User: This patch of target surface poses a mixed chemical problem. Greasy side chains (Phe35, Val36, Val73) lie among charged ones: Lys12, Lys15 and Lys29 are positive, Glu39, Glu43, Glu46 and Glu71 negative. Strand backbone also needs hydrogen-bonding partners. A binder has to cover the grease without leaving charges unanswered. The target is a lipoate–protein ligase from a Candidatus Woesearchaeota archaeon, possibly one domain of it.
Target sequence: MNCIIHKVPNGKLLKVFLDVKEGRIDTIKITGDFFVHPEEAIEELEKHLCGVGIADIEQVVHAFFEQRDVEMVGLTEESLIQVLKDGSRT
The starting binder is a 91-residue miniprotein.
Starting binder sequence: GLKRYRLAAVEFDVSDLKDIEEVKGSVTIEDNGETIPAPAKYDKKKNTVIVYLPESIDPQTVELISLSIRLKSGKTYRNFNFEADAEYVEQ

Here is the predicted structure of the unmutated complex.
Amino acid sequence: MNCIIHKVPNGKLLKVFLDVKEGRIDTIKITGDFFVHPEEAIEELEKHLCGVGIADIEQVVHAFFEQRDVEMVGLTEESLIQVLKDGSRT
Amino acid sequence: GLKRYRLAAVEFDVSDLKDIEEVKGSVTIEDNGETIPAPAKYDKKKNTVIVYLPESIDPQTVELISLSIRLKSGKTYRNFNFEADAEYVEQ
């Protein structure tokens, strides 16, 4: 499992644990110095990302947030997408 | 001899959240994903919440320590943290 640590613009940390198998996300955990509402949103996103092809990460994340009223404090959708794309290239 | 250390607590910065009414801590166990309630203490002056590892829990089994916060508005937020940011104390 690869751990990607990314410092977002306000100095907070995003820690993503990611395994890619045959061009698809096998396992993923998204942690860091951020809060999310509703409480289940990140775990739900993790489930939606399992099995997703690397090329589809951005559109899956965007669609997830487009369809839901999710608030993140200390993290942006753009930063999350960038970290996931960076982690999937290795 | 040698001092022994155990995982004791994780300190969460909550300065980005306003009007906190309730805080709840939990611990997730690596082997089975079980989530166990953990004591949490809010320090309003410092804008921190400390979540304590219960003494009965072996620190080596801990995957995550997490914090749930309810604001006076009723909104609930959650933060997940891995053990790496945890504090250890002498036994």
How does it meet the target?

Expert: Mostly through its seventh and eighth strands, helped by nearby loops. Binder Tyr77 covers Phe35 and Val73 and hydrogen-bonds to Glu71, while binder Lys75 pairs with Glu71 and Asp16 with Lys12. All of this is computed, not measured: a model predicts the interfaces, and the binding changes are its scores for them.

User: Take a first variant with D13V in strand 2 and Y77R and R78W in strand 8. What happens?

Expert: It scores far below the starting design, which remains the running best. Asp13 is only marginally near Lys12 and Phe35, but Tyr77 lies across Phe35, Val36, His37 and Val73, and Arg78 pairs with Val36 through its backbone. The variant has no reliably predicted interface, so its new contacts can't be read. Replacing an aromatic ring with a charged chain over greasy residues may be costly, though the mutations aren't separated.

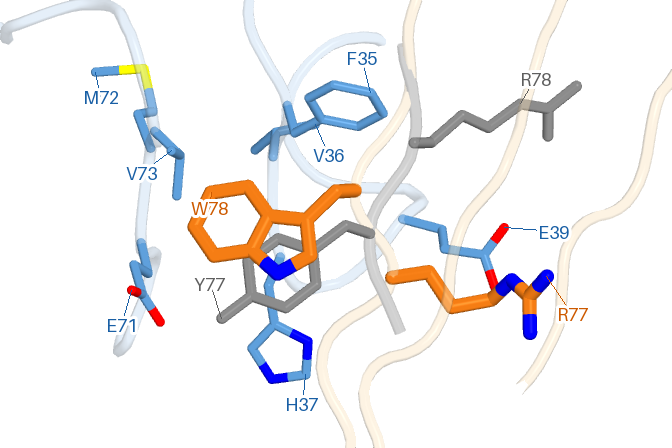
Close-up of Y77R and R78W, laid onto the earlier design's pose, near target residues Phe35, Val36, His37, Glu39 and Glu71; old side chains are gray, new ones orange and target residues blue. Here and below, any dashes link polar atoms that lie close in one sampled model; the discussion ignores those that don't recur across predictions.

User: What if position 77 stays aromatic: Y77W, with K75R beside it and F82Y in the loop after the strand?

Expert: This variant is predicted to weaken binding strongly, so it is not carried forward. Arg75 keeps its predecessor's contact with His37 and salt bridge to Glu71. Trp77 still covers the greasy patch and adds Met72, but loses the hydrogen bond to Glu71. Tyr82 keeps Thr31 and loses the target's Phe17, and the whole pose shifts. Tryptophan's extra bulk may fit poorly, but the blame can't be assigned.

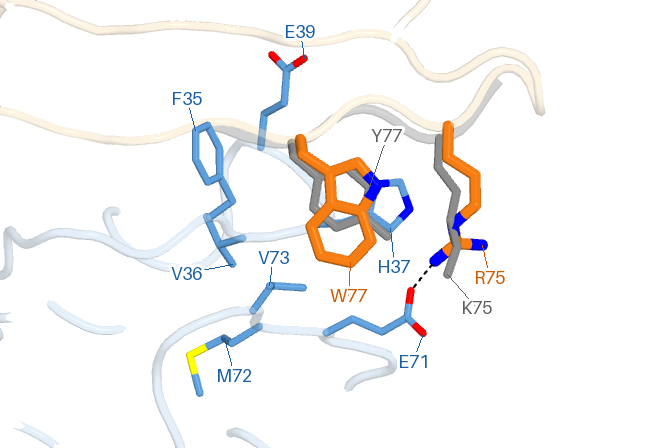
Close-up of Y77W and K75R near target residues Phe35, Val36, His37, Glu71, Met72 and Val73.

User: And a small residue there? Consider Y77S with R78F and F82I.

Expert: The modelled interface deteriorates badly, and the starting design still leads. No dependable placement emerges for the new side chains. What is at stake is clearer: Tyr77's broad cover, Arg78's contact with Glu39, and Phe82's packing against the target's Phe17 and Thr31. Serine is too small to replace a tyrosine ring, which may contribute, but three mutations arrive together.

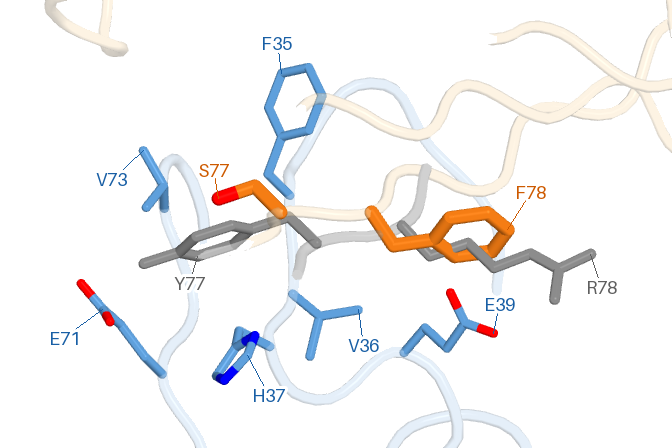
Close-up of Y77S and R78F near target residues Phe35, Val36, His37, Glu39, Glu71 and Val73.

User: Now a single mutation, V10L, in strand 2. Does that matter?

Expert: It does: the variant is a better predicted binder and becomes the running best. Neither Val10 nor Leu10 has a lasting contact with the target. Asn81, elsewhere on the binder, gains a hydrogen bond to Asp33, but the contacts don't show how residue 10 would cause that. The gain is credited to V10L, its mechanism left open.

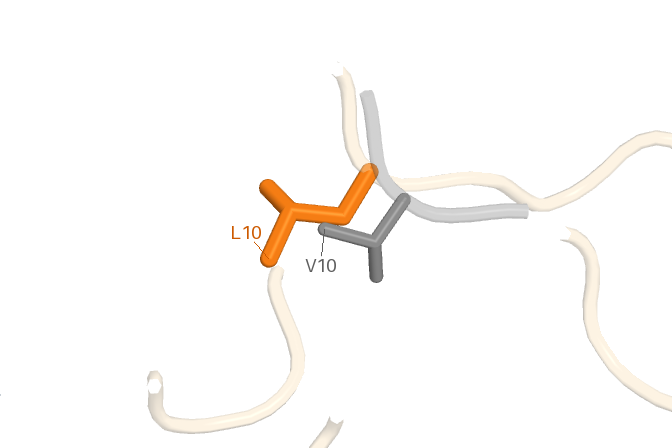
Close-up of V10L, with no target residue close enough to be drawn.

User: With Leu10 in place, what does S68N do in strand 7, facing Glu39?

Expert: It scores below the running best, so Ser68 stays. Asn68 preserves the hydrogen bond to Glu39, yet neighbouring Thr76 loses its own bond to that residue. Asparagine is larger than serine, so it may crowd a shared polar spot.

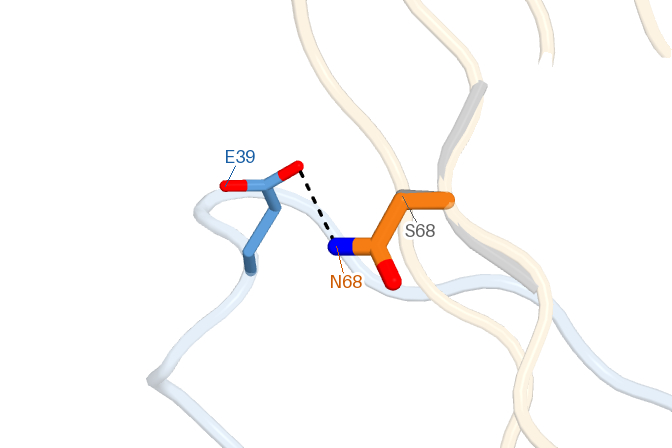
Close-up of S68N near target residue Glu39.

User: How about V27Y, in strand 3?

Expert: It is predicted to be tolerated, with essentially no change, and the running best stands. Position 27 lacks a steady target contact with either side chain. That fits a neutral result, though V10L shows that distance from the target doesn't guarantee one.

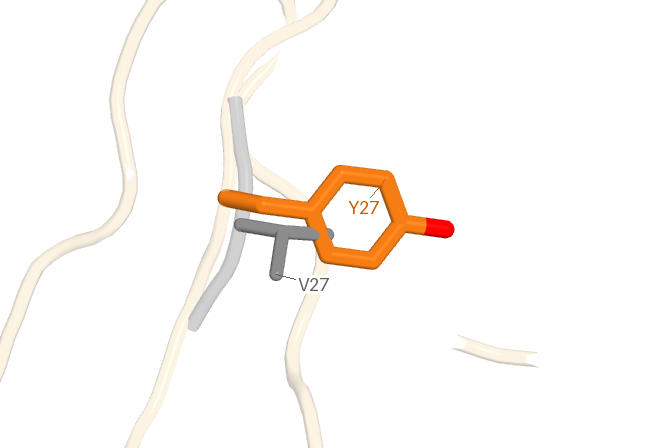
Close-up of V27Y, with no target residue close enough to be drawn.

User: Next, N79H in strand 8, close to Phe34 and Phe35?

Expert: This one is predicted to be damaging, and Asn79 is kept. The asparagine side chain hydrogen-bonds to the backbone of Gly32 and Phe34 and rests on Phe35. His79 bonds to Asp33 instead and touches Asp33, Phe34 and Phe35. Meanwhile, Leu17 and Tyr77 lose Val73, and Leu67 loses Phe35. The bulkier ring may disturb its surroundings, at the expense of greasy contacts.

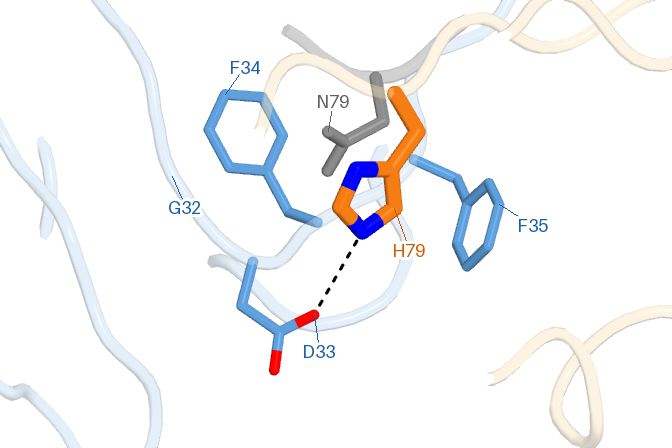
Close-up of N79H near target residues Gly32, Asp33, Phe34 and Phe35.

User: Suppose D16Y, K75D and N79Q come together. How does that variant fare?

Expert: Far worse than the running best, by prediction, so none of the mutations is adopted. Asp16 normally pairs with Lys12, Lys75 with Glu71, and Asn79 with target backbone. The altered interface isn't predicted confidently enough to describe. Charge offers a likely partial reason: D16Y removes a partner for lysine, and K75D puts a negative group where Glu71 favors a positive one.

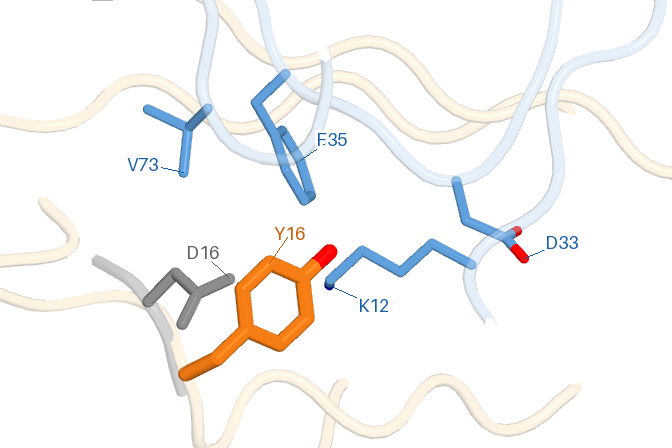
Close-up of D16Y, laid onto the earlier design's pose, near target residues Lys12, Asp33, Phe35 and Val73.

User: Does Arg78, next to Glu39, need its charge? Try R78Y alone.

Expert: The prediction barely moves, and the running best keeps Arg78. Tyr78 retains the backbone pairing with Val36 and the contact with Glu39, swapping the salt bridge to Glu39 for contact with Pro38. Ser68 and Thr76 lose hydrogen bonds to Glu39, while Asp13 gains a salt bridge to Lys12. These losses and gains may roughly cancel, so the charge at 78 looks dispensable here.

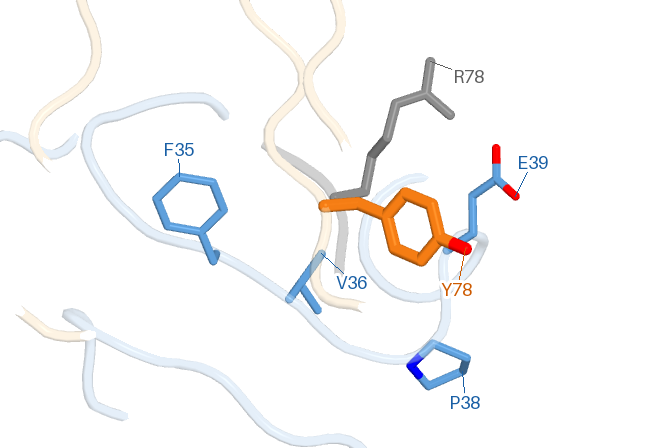
Close-up of R78Y near target residues Phe35, Val36, Pro38 and Glu39.

User: Then combine R78L with F80R, also in strand 8, and K41R in strand 5?

Expert: The modelled interface improves, and all three mutations join the running best. Phe80 packs on Thr31 and Glu43. Arg80 instead forms a salt bridge with Glu46, and its side chain hydrogen-bonds to the backbone of Ile30, although Lys29 is an unfavorable like-charged neighbour. Leu78 gives up the salt bridge to Glu39 but keeps the backbone pairing with Val36. Residue 41 has no steady target contact. Arg80's attraction to Glu46 is a plausible source of the gain, not an isolated one.

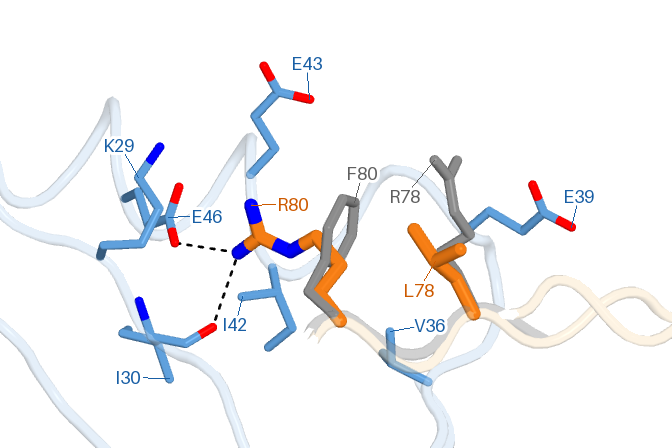
Close-up of F80R and R78L near target residues Lys29, Ile30, Val36, Glu39, Glu43 and Glu46.

User: From that new base, what about N81Y at the end of strand 8?

Expert: It is about as good a predicted binder as the running best, which stays unchanged. Asn81 hydrogen-bonds to Asp33 and to the backbone of Gly32. Tyr81 loses those bonds but packs on Gly32 and the target's Leu13. Greasy contact may compensate for the lost polar ones.

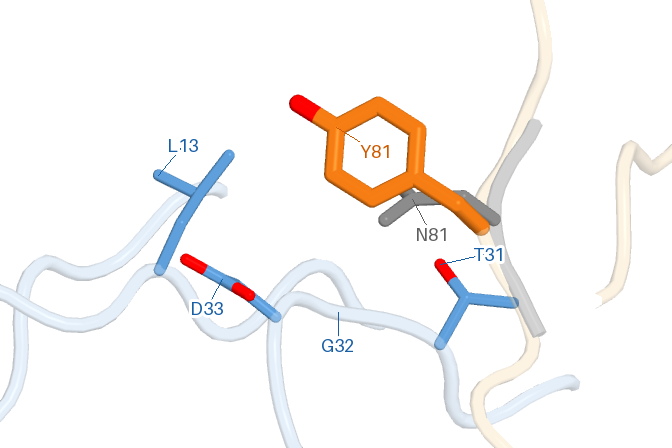
Close-up of N81Y near target residues Leu13, Thr31, Gly32 and Asp33.

User: And R80M with L78A, plus L64F in strand 7?

Expert: Binding is predicted to weaken sharply, so the running best holds. Met80 loses the salt bridge to Glu46 and the hydrogen bond to the backbone of Ile30, and is left only marginally near Thr31 and Gly32. Ala78 keeps its predecessor's contacts with Val36 and Glu39, while residue 64 is peripheral before and after. Methionine's lack of charge is the likeliest problem, but the variant doesn't isolate it.

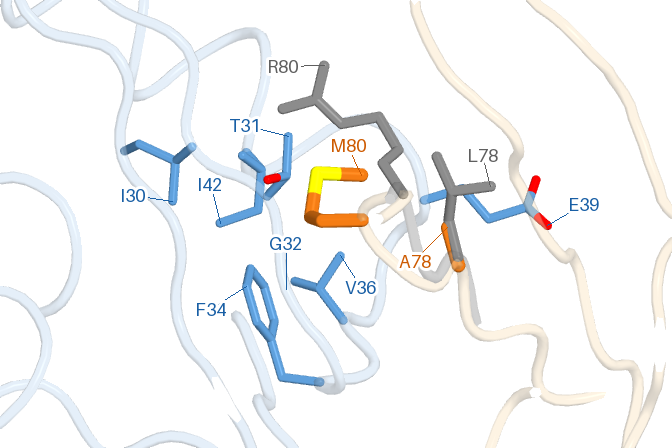
Close-up of R80M and L78A near target residues Ile30, Thr31, Gly32, Val36 and Glu39.

User: Consider L17F in the loop by Phe35, K24R in strand 3 and N81S. Where does that land?

Expert: Above the running best, so this variant takes its place with all three mutations. Phe17 rests on Phe35 and Val73, just as Leu17 does. Ser81 gives up the hydrogen bonds to Asp33 and the Gly32 backbone, and residue 24 has no steady target contact. An aromatic side chain against Phe35 may suit the site, but the contact pattern alone doesn't explain the improvement.

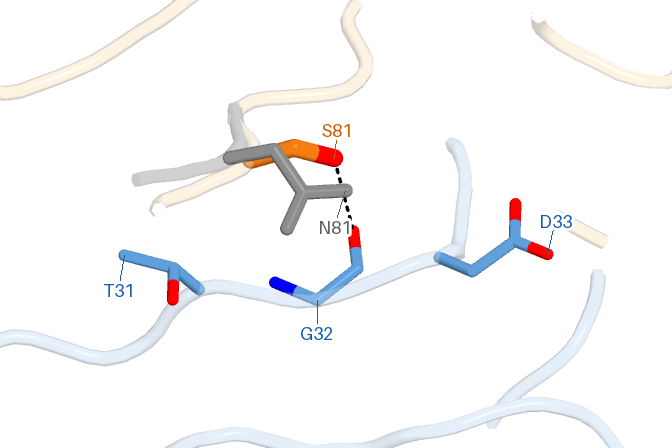
Close-up of N81S near target residues Thr31, Gly32 and Asp33.

User: What if position 79 turns greasy: N79L, along with S68H and L78Y?

Expert: The result is a much poorer predicted binder, and nothing is carried forward. Leu79 packs on Gly32, Asp33, Phe34 and Phe35 but loses Asn79's hydrogen bond to the backbone of Phe34. His68 keeps its bond to Glu39, and Tyr78 keeps the backbone pairing with Val36. Leucine's side chain cannot hydrogen-bond, which may leave target backbone unsatisfied, though the other mutations could share the blame.

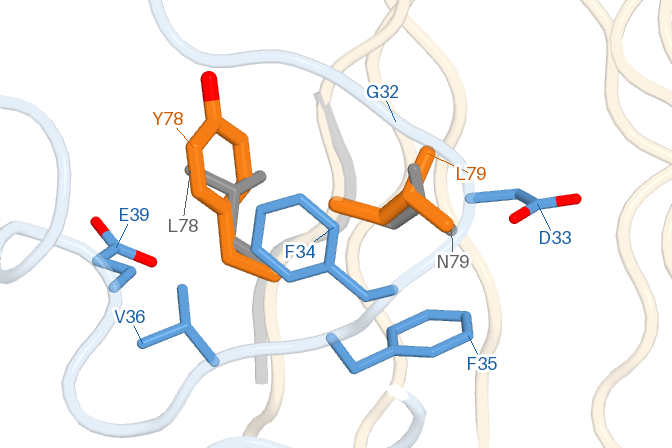
Close-up of N79L and L78Y near target residues Gly32, Asp33, Phe34, Phe35, Val36 and Glu39.

User: Would I29L in strand 3 register at all?

Expert: Hardly: it is predicted to be tolerated, with no real gain, so Ile29 remains. Neither side chain has a steady target contact. Tyr77 loses its contact with Val73, yet the prediction stays level. The swap is between similar greasy residues, which fits a small effect.

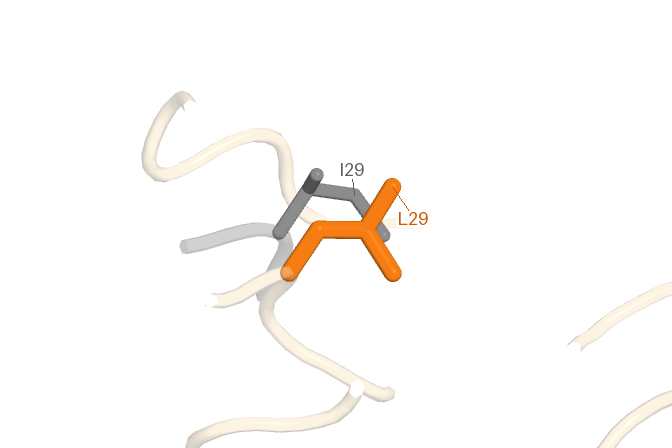
Close-up of I29L, with no target residue close enough to be drawn.

User: Then F17Y, K75L and F82K together?

Expert: That combination is predicted to be severely damaging, and the running best survives intact. Leu75 still touches His37 but loses the salt bridge to Glu71. Lys82 keeps the target's Phe17 and loses Thr31. Tyr17 keeps its predecessor's contacts, while Tyr77 loses Val73. Leaving Glu71 without its lysine partner is a plausible part of the cost, not a proven one.

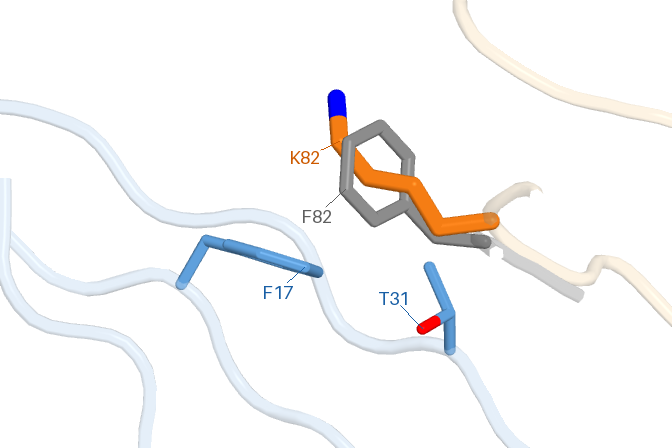
Close-up of F82K near target residues Phe17 and Thr31.

User: Can position 79 be smaller but still polar? Take N79S with L2F in strand 1 and R24Q.

Expert: The variant scores level with the running best, so it isn't adopted. Ser79 keeps the side-chain hydrogen bond to the backbone of Phe34, adds one to that of Gly32, and still packs on Phe35. Residues 2 and 24 have no steady target contact. Serine's retained polarity may explain why the change is tolerated.

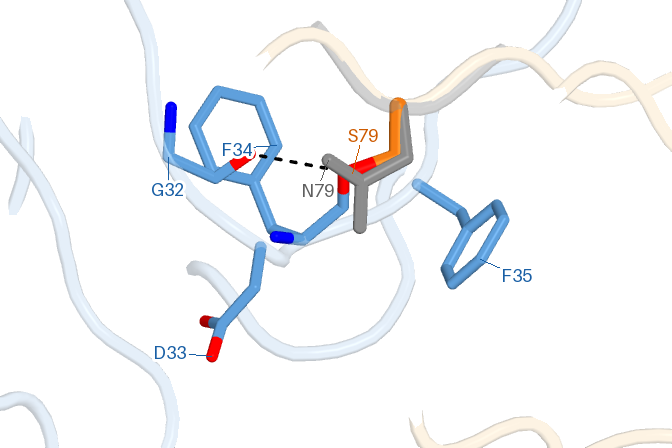
Close-up of N79S near target residues Gly32, Asp33, Phe34 and Phe35.

User: Last, T76N, R80L and S81K, all in strand 8?

Expert: The modelled interface deteriorates greatly, so the running best is unchanged. Leu80 loses the salt bridge to Glu46 and packs on Asp33, Phe34 and Phe35. Asn76 loses the backbone hydrogen bond to His37, and Lys81 rather than residue 80 now pairs with the backbone of Gly32. Losing Arg80's charge may hurt, but contacts change along the whole strand.

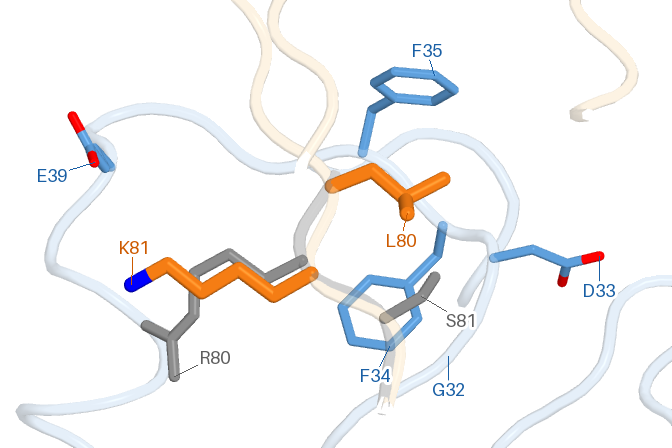
Close-up of R80L and S81K, with the old binder laid onto the new pose, near target residues Gly32, Asp33, Phe34, Phe35 and Glu39.

User: So which design finishes best, and what does this target want from a binder?

Expert: The best is the starting design plus V10L, L17F, K24R, K41R, R78L, F80R and N81S. It is predicted to bind far better than the start.
Final binder sequence: GLKRYRLAALEFDVSDFKDIEEVRGSVTIEDNGETIPAPARYDKKKNTVIVYLPESIDPQTVELISLSIRLKSGKTYLNRSFEADAEYVEQ

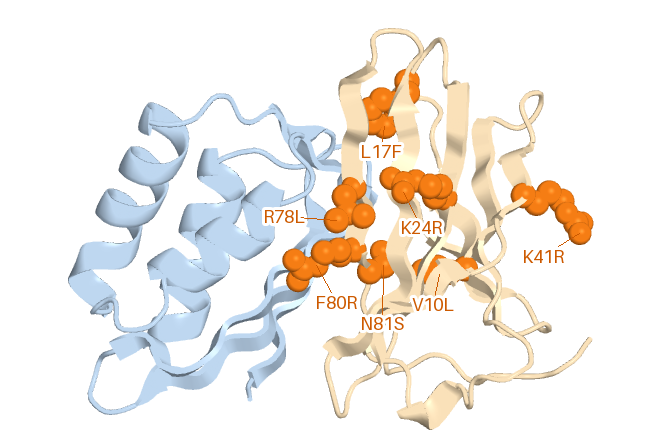
The whole final complex, with the target pale blue, the binder pale orange and the side chains that differ from the start as orange spheres.

The predictions favor tyrosine at 77, where a ring covers Phe35 and Val73 and a polar group reaches Glu71. Arginine, tryptophan and serine all appear there in much poorer variants, though never alone. Position 17 suits a greasy side chain, with phenylalanine part of an improving set.

Charges should be matched: Asp16 with Lys12, Lys75 with Glu71, Arg80 with Glu46. Variants that remove these pairings fare badly, always alongside other mutations.

Position 79 favors a small polar side chain that can bond to target backbone. Asparagine works, serine is tolerated in company, and histidine alone is worse. Serine at 68 is preferred over asparagine. Position 78 is more flexible, since its backbone does the pairing with Val36, and the hydrogen bonds of Asn81 appear dispensable.

What to avoid, then, is a negative charge facing Glu71, greasy replacements for Arg80 or Asn79, and extra bulk beside Glu39 at 68. Residues away from the interface deserve testing too: V10L helps in the predictions for reasons the contacts don't reveal.